The target was a small primase-like protein from Thermoplasmatales archaeon E-plasma, possibly a single domain of it: MQVPVLVEGNHDVEALREIGFKGHIIKINRGLSLDIFAEKIARNFPDVIILMDFDRKGKSIKERLVILLKSYGCNINGDLWDFIMKNYNIKSVEDIPWLVRKVLSDSEFGIKNRF

The starting binder was a nanobody: QVQLVESGGGLVRPGGSLRLSCAASGSLSSFNSLGWYRQAPGKQRELVARIYSSGRIYYADSVKGRFTISRDNAKNAVYLQMNSLKPEDTAVYYCNAVDRRDPDASYWGQGTQVTVSS

Modelled complex:
């Protein structure tokens, strides 16, 4: 699998691993401007998934990255981010393991959607 | 270290064609992607086209339909066929290769001048 997930930090990586994600995860490089970071990502990957935090700061970073990555020819998938933001009240990717456990607990009684 | 050498630039009339070549010192299989950038005087370097190891290709909107990127693995070369050239295509064109094993490592050629003028 060659589609990486972009996240903000180490705790986000740990959270995704905890719920069983086995693919490629890339943290934002805080030593670079977003423009330089996005260009380096687009050089390596024609497609990415974005999972920034679900607060105002995370939304701002996501919006800037979407613009920059598209300008360098990289397709962005934000569907999971949009789904979580629309349907749940968590603030951080770090909280996703808790969310998954809650959803799985509810699904034992007929809830149909899962991560 | 990988070396990239561009060739094929020159002076051409508007509406004309040029074929740029980029020779790599090693196998193209060692790269995640290969691309062409250009930089006009007083402007920032911009991505023109990129071909990924998967075969996926990107073109900037300004060149779509006129330029074609391709590669020849046997010759360790990547090409940019430029048709219907316009004065705005005037720039130094650079070849770029992204290392498969180190995503922070990429290589640049010295550039080849393309001038579109009557």
């Amino acid at each position: 699998m060659q589609v990486p997930v972009l996240v903000e930090g180490n705790h986000d990586v740990e959270a995704l691993r905890e719920i069983g994600f086995k693919g490629h995860i890339i943290k934002i490089n805080r030593g670079l401007s977003l423009d330089i970071f996005a260009e380096k990502i687009a050089r390596n990957f024609p497609d990415v998934i974005i999972l920034m935090d679900f607060d105002r700061k995370g939304k701002s970073i996501k919006e800037r990255l979407v613009i920059l990555l598209k300008s360098y020819g990289c397709n962005i998938n934000g569907d999971l981010w949009d789904f979580i933001m629309k349907n749940y009240n968590i603030k951080s990717v770090e909280d996703i393991p808790w969310l998954v456990r809650k959803v799985l607990s509810d699904s034992e009684f007929g809830i149909k959607n899962r991560f | 270290q990988v070396q990239l050498v561009e060739s094929g630039g020159g002076l051409v009339r508007p509406g004309g064609s040029l074929r740029l070549s980029c020779a790599a010192s090693g196998s193209l299989s060692s790269f995640n992607s290969l691309g062409w950038y250009r930089q006009a005087p007083g402007k920032q370097r911009e991505l023109v086209a990129r071909i990924y190891s998967s075969g996926r290709i990107y073109y900037a909107d300004s060149v779509k339909g006129r330029f074609t990127i391709s590669r020849d693995n046997a010759k360790n070369a990547v090409y940019l066929q430029m048709n219907s050239l316009k004065p705005e295509d005037t720039a130094v064109y650079y070849c770029n290769a992204v290392d498969r094993r180190d995503p922070d490592a990429s290589y640049w050629g010295q550039g080849t001048q393309v001038t579109v003028s009557s």

The site ran from the target's helical E39, K40 and A42 to N44 through F45, P46 and D47, and also took in M1 and K70 to N75. Numbering is sequential along each chain, rather than by an antibody scheme. All structures and binding outcomes here were computed, not measured.

## Mutant 1: D104->L

D104, in the binder's CDR3, only grazed target K40. Weaker binding was computed for D104->L. No reliable pose emerged; losing a negative charge near that lysine may have been the cost.

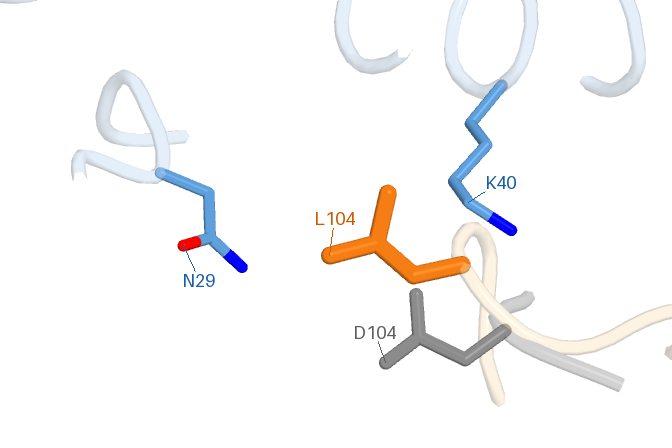
D104->L near target N29 and K40, with the old side chain gray, the new one orange and target residues blue. Dashes in these pictures mark polar contacts in a single prediction; only those that persist from model to model count as bonds in the text.

## Mutant 2: S54->N

S54, in CDR2, had no consistent target contact. With S54->N, the binder was predicted to bind better. N54 brushed target M1 and P46, contacts too faint to explain the gain. This mutant became the parent sequence.

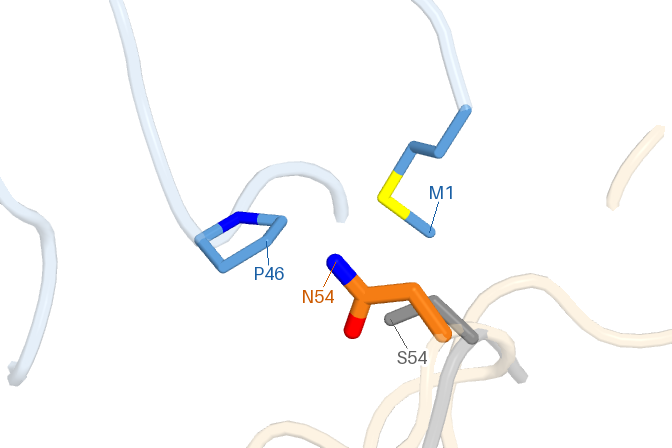
S54->N beside target M1 and P46.

## Mutant 3: Y58->K

Y58, in CDR2, lay against target Y72 and G73 and hydrogen-bonded to the S71 backbone. In the presence of Y58->K, predicted binding appeared greatly diminished. The complex could not be modelled reliably. A flexible, charged chain was probably a poor substitute for a flat ring.

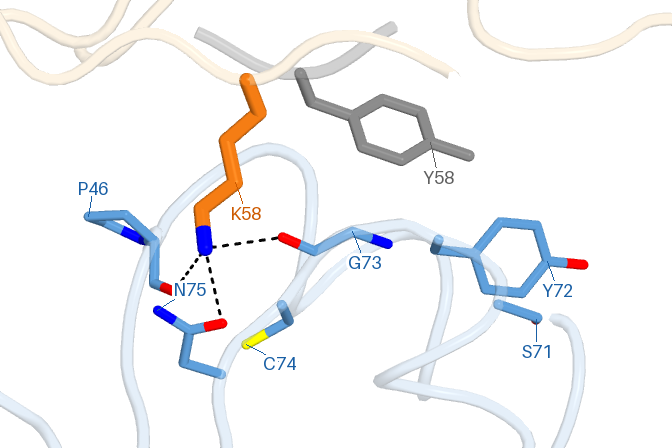
Y58->K with target S71 to N75 and P46.

## Mutant 4: S33->W

S33, in CDR1, hydrogen-bonded to the backbone of target R43. Once S33->W was introduced, the modelled interaction weakened sharply. No dependable pose remained, suggesting that tryptophan could not fit so close to the target's main chain.

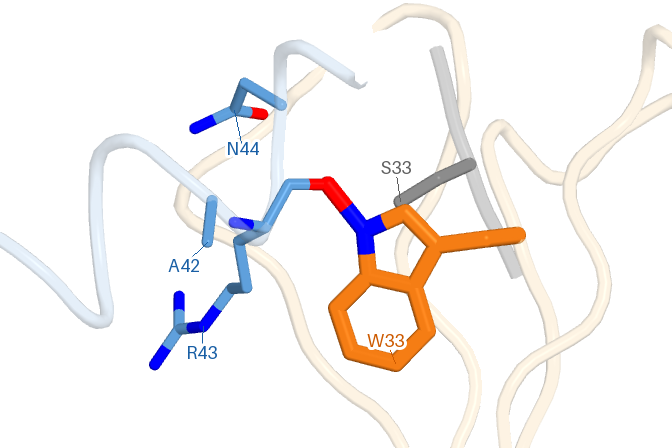
S33->W with target A42, R43 and N44.

## Mutant 5: Y52->W, I57->T, S106->N

In CDR2, Y52 hydrogen-bonded to the target's A42 backbone and rested on F45 and P46, while I57 made no lasting contact. S106, in CDR3, hydrogen-bonded to target R43. Tighter binding was computed for the three edits together.

W52 kept the tyrosine's contacts and also reached target G73. T57 stayed clear of the target, N106 merely grazed R43, and the binder's Y37 lost a hydrogen bond to R43. The broader ring may have helped, but no edit was tested alone. All three entered the parent sequence.

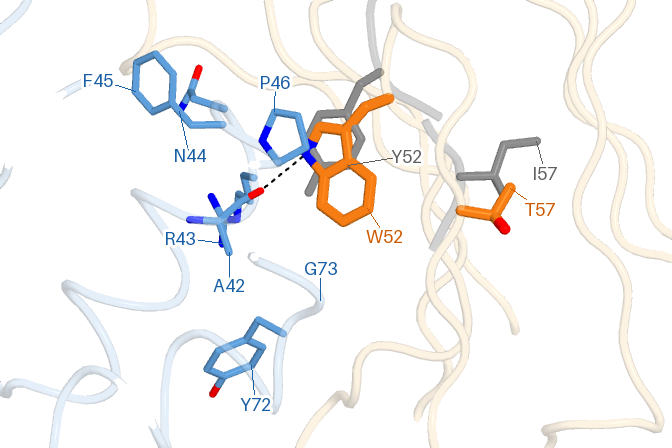
Y52->W and I57->T with target A42 to P46, Y72 and G73.

## Mutant 6: S33->D

This edit put an acid in place of the serine that bonded to target R43's backbone. With S33->D, the binder was predicted to bind far worse. It found no convincing pose. Although arginine is positive, the serine's partner was its backbone, which a carboxylate may have suited poorly.

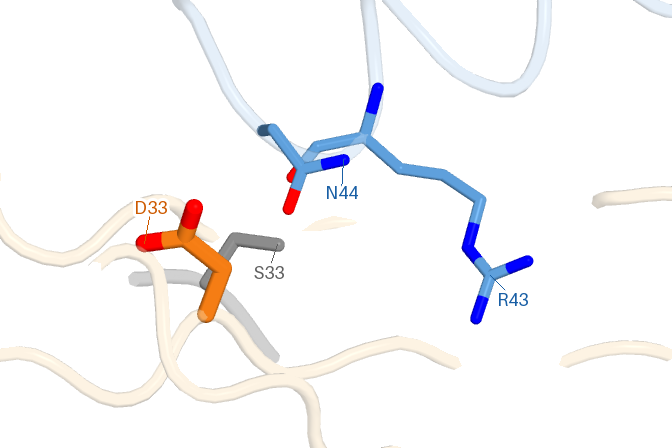
S33->D with target R43 and N44.

## Mutant 7: S33->N

Here a neutral amide replaced the same hydroxyl at target R43's backbone. In the presence of S33->N, modelled binding appeared much diminished. The pose was again uncertain. Charge alone could not explain the pattern, so serine's small size and bonding geometry probably mattered.

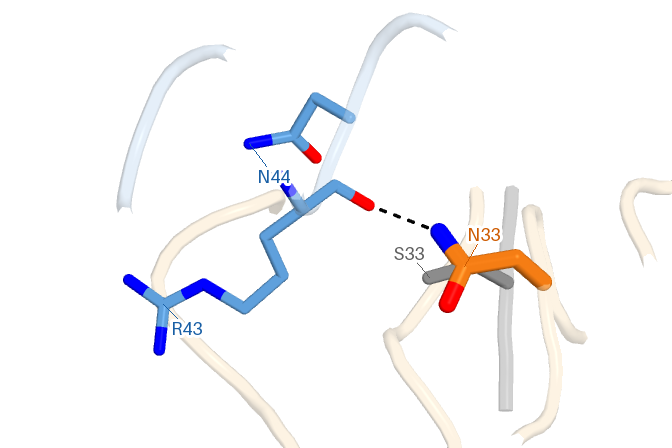
S33->N with target R43 and N44.

## Mutant 8: Y58->W

The binder's Y58 held target S71 by a hydrogen bond and covered Y72 and G73. Once Y58->W was introduced, the predicted interaction persisted about unaltered. W58 lay against S71 and G73 without that bond, and binder R50 no longer sat close to the like charge of target R43. Another aromatic ring apparently sufficed, but the parent sequence kept tyrosine.

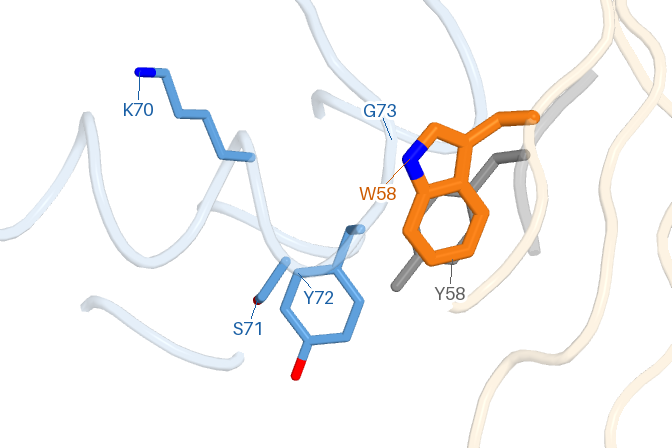
Y58->W with target K70 to G73.

## Mutant 9: N32->F, Y58->R, N106->F

N32, in CDR1, touched target M1 and hydrogen-bonded to N44. Binder Y58 covered the target's S71 to G73, and N106 skimmed R43. Much weaker binding was computed for this mutant. No reliable pose emerged. Y58->R resembled the earlier lysine edit, though either phenylalanine could also have contributed.

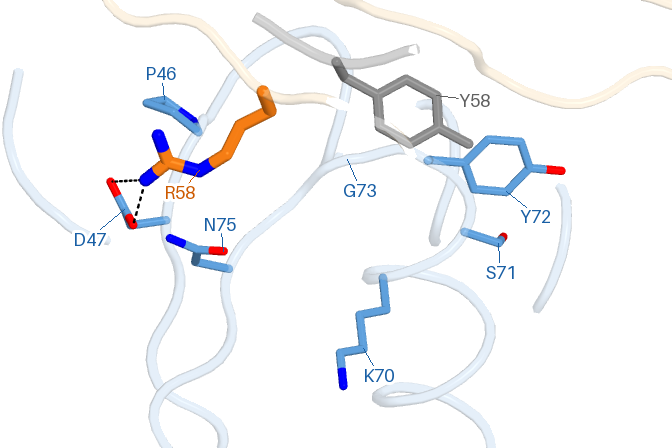
Y58->R with target P46, D47, K70 to G73 and N75.

## Mutant 10: N32->L, R50->W, Y58->S

Binder N32 bonded to target N44, and Y58 lay over Y72 and G73. R50, in CDR2, leaned on target R43 despite their shared charge. With these edits, the binder was predicted to bind far worse. Its placement was unresolved. Any relief of repulsion may have been outweighed by added bulk or by losing the amide and ring.

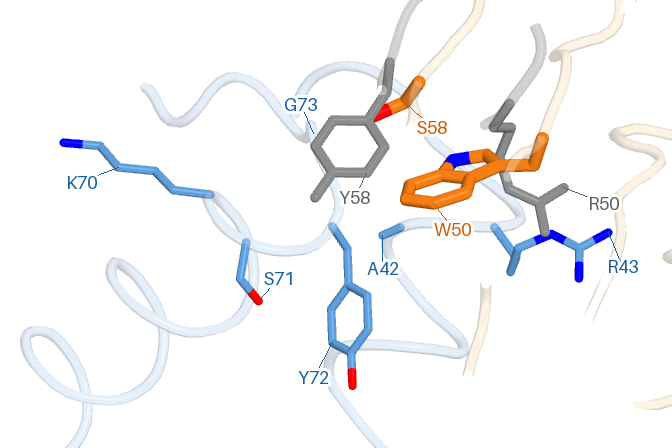
Y58->S and R50->W with target A42, R43 and K70 to G73.

## Mutant 11: V98->W

V98, in CDR3, sat against target R43. In the presence of V98->W, predicted binding appeared severely diminished. No trustworthy pose was found. Tryptophan can stack on arginine, but there was probably too little room here.

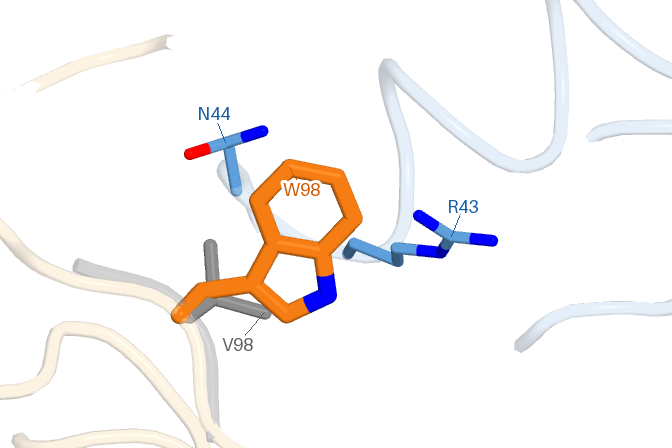
V98->W laid onto the parent sequence's pose, with target R43 and N44.

## Mutant 12: R56->V, D99->N, N106->E

R56, in CDR2, formed a salt bridge with target D47, hydrogen-bonded to the P46 and G73 backbones, and lay along P46 and N75. In CDR3, D99 grazed target N44 and N106 grazed R43. Once these edits were introduced, the modelled interaction weakened greatly.

V56 touched only P46, N99 still grazed N44, and E106 gained a salt bridge with R43. Binder W52 lost target G73, and P103 lost its backbone hydrogen bond to N44. The new charge pair probably could not repay the loss of arginine's network.

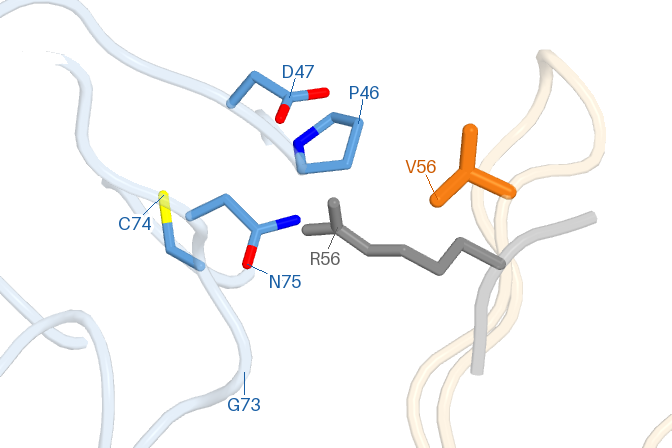
R56->V with target P46, D47 and G73 to N75.

## Mutant 13: N54->V

The binder's N54 lightly touched target P46. Essentially unaltered binding was computed for N54->V. V54 brushed M1 and P46, suggesting that this peripheral position did not require an amide. N54 was retained.

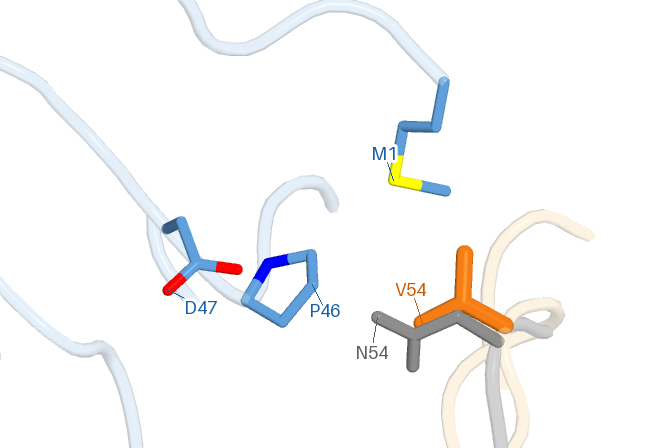
N54->V with target M1, P46 and D47.

## Mutant 14: N32->Y, Y58->W, V98->N

Binder N32 contacted target M1 and N44, Y58 covered S71 to G73, and V98 met R43. With these edits, the binder was predicted to bind much worse.

Y32 touched N44 without a hydrogen bond, W58 contacted only G73, and binder P103 lost its bond to N44. N98 gained hydrogen bonds to R43 and N44, evidently without compensating. Since Y58->W alone had been tolerated, suspicion fell on the other edits or the combination.

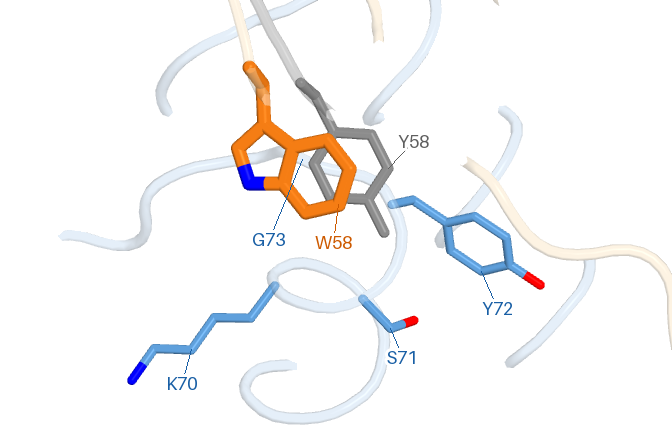
Y58->W with target K70 to G73.

## Mutant 15: V98->A

The binder's V98 pressed against target R43. In the presence of V98->A, predicted binding appeared greatly enhanced. A98 still touched R43, binder N32 and N106 now nestled against target N44 and R43 respectively, and R50's close like-charge encounter with R43 disappeared. Less bulk probably let the surfaces settle together, consistent with the tryptophan result. This mutant became the parent sequence.

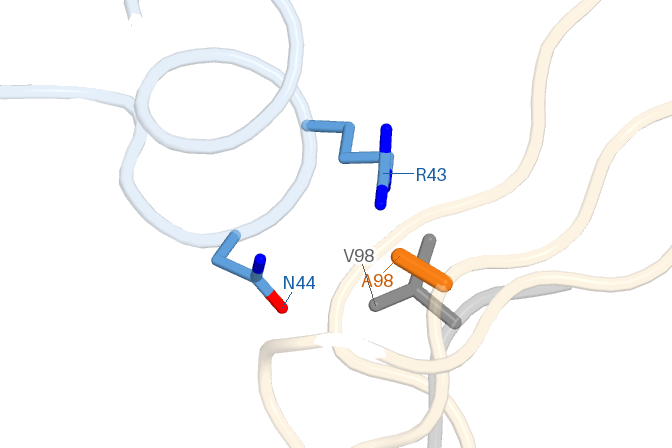
V98->A with target R43 and N44.

## Mutant 16: S33->A, D99->G, D104->M

Binder S33 bonded to target R43's backbone, and D99 skimmed N44. D104 now made a salt bridge with target K40 and a backbone hydrogen bond to R43. Once these edits were introduced, the predicted interaction weakened drastically. No credible pose remained. Losing the hydroxyl and the acid fitted earlier results, though glycine might also have loosened CDR3.

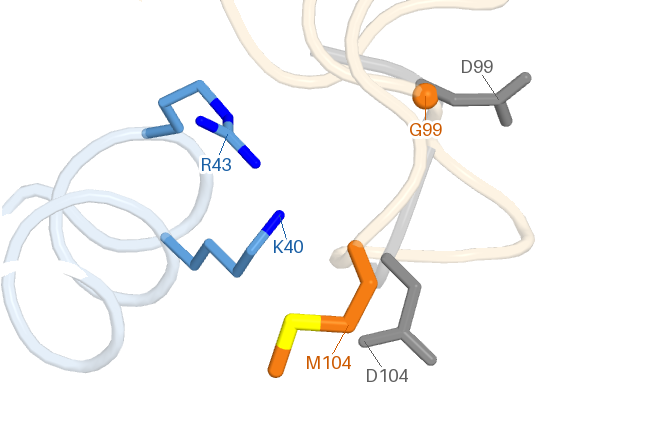
D104->M and D99->G with target K40 and R43.

## Mutant 17: R56->L, Y58->H, D99->F

Binder R56 engaged target P46, D47, G73 and N75, Y58 covered S71 to G73, and D99 grazed N44. Far weaker binding was computed for this mutant. The pose shifted: L56 touched only P46, H58 lay on Y72 and G73 without bonding to S71, and F99 still grazed N44. Losing arginine's polar contacts was a plausible, though not isolated, cause.

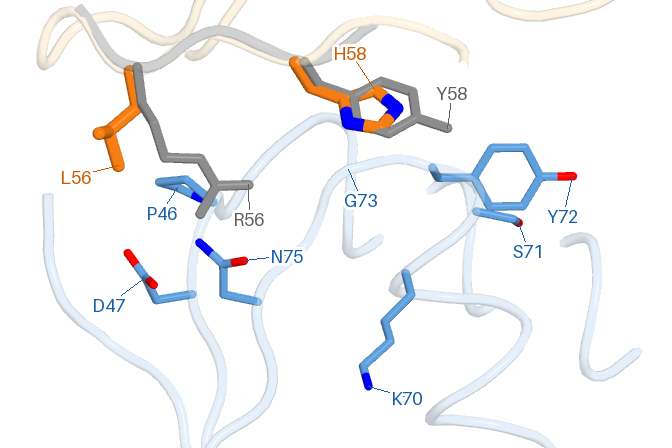
R56->L and Y58->H with target P46, D47, K70 to G73 and N75.

## Mutant 18: S53->T

S53, in CDR2, made glancing contact with target M1. With S53->T, the binder was predicted to bind about as well as before. T53 touched M1 just as lightly, so the extra methyl apparently added little. Serine stayed.

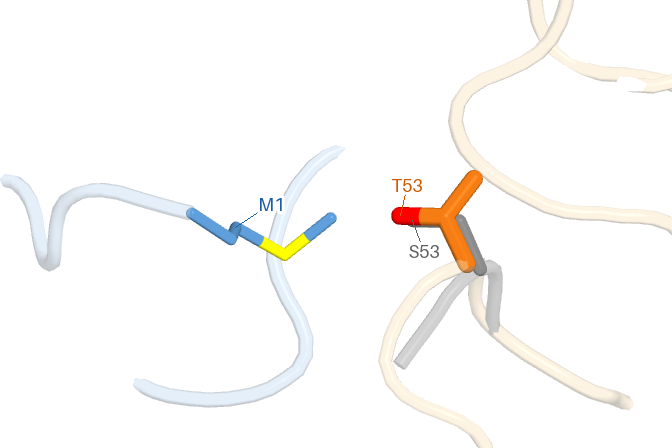
S53->T beside target M1.

## Mutant 19: N54->D, Y58->H, N106->Q

Binder N54 brushed target P46, Y58 covered S71 to G73, and N106 rested on R43. In the presence of these edits, modelled binding appeared unaffected. D54 settled against M1, H58 reproduced tyrosine's contacts, and Q106 stayed on R43, while binder R56 lost its bonds to the P46 and G73 backbones. Small gains and losses may have cancelled. The parent sequence was unchanged.

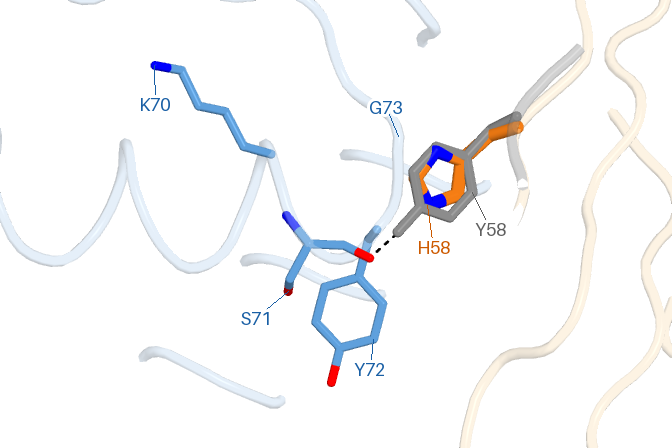
Y58->H with target K70 to G73.

## What the predictions favored

The best design was mutant 15, carrying Y52->W, S54->N, I57->T, V98->A and S106->N: QVQLVESGGGLVRPGGSLRLSCAASGSLSSFNSLGWYRQAPGKQRELVARIWSNGRTYYADSVKGRFTISRDNAKNAVYLQMNSLKPEDTAVYYCNAADRRDPDANYWGQGTQVTVSS

It was predicted to bind far better than the starting nanobody, with a confidently modelled interface.

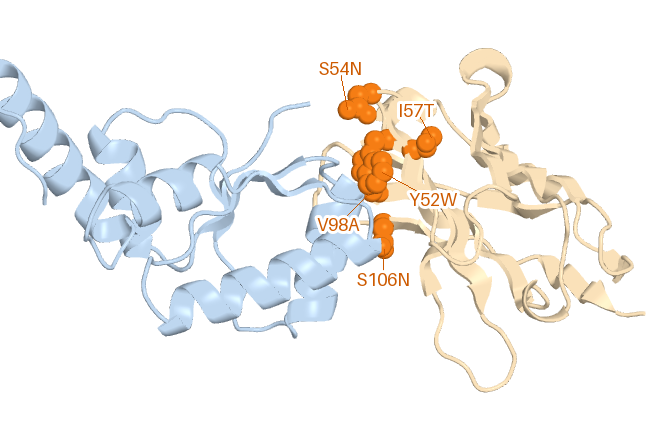
The final complex, with the target pale blue, the binder pale orange and side chains differing from the start as orange spheres.

Around target R43 and N44, the predictions favored a close fit: serine at binder position 33 and a small side chain, alanine, at 98. Binder N32 and the P103 backbone bonded to N44, while an acid at 104 paired with target K40.

Along the target's P46, D47 and S71 to N75, they favored aromatic rings at binder positions 52 and 58 and arginine at 56, although the evidence for 52 and 56 came from combined edits. Framework Y37 and L47 met target E39 and Y72 but were never varied. Binder positions 53 and 54, at the rim, tolerated some variation.

The predictions argued against replacing S33, adding bulk at 98, putting a long positive chain at 58, or trading the charges at 56 and 104 for hydrophobic side chains.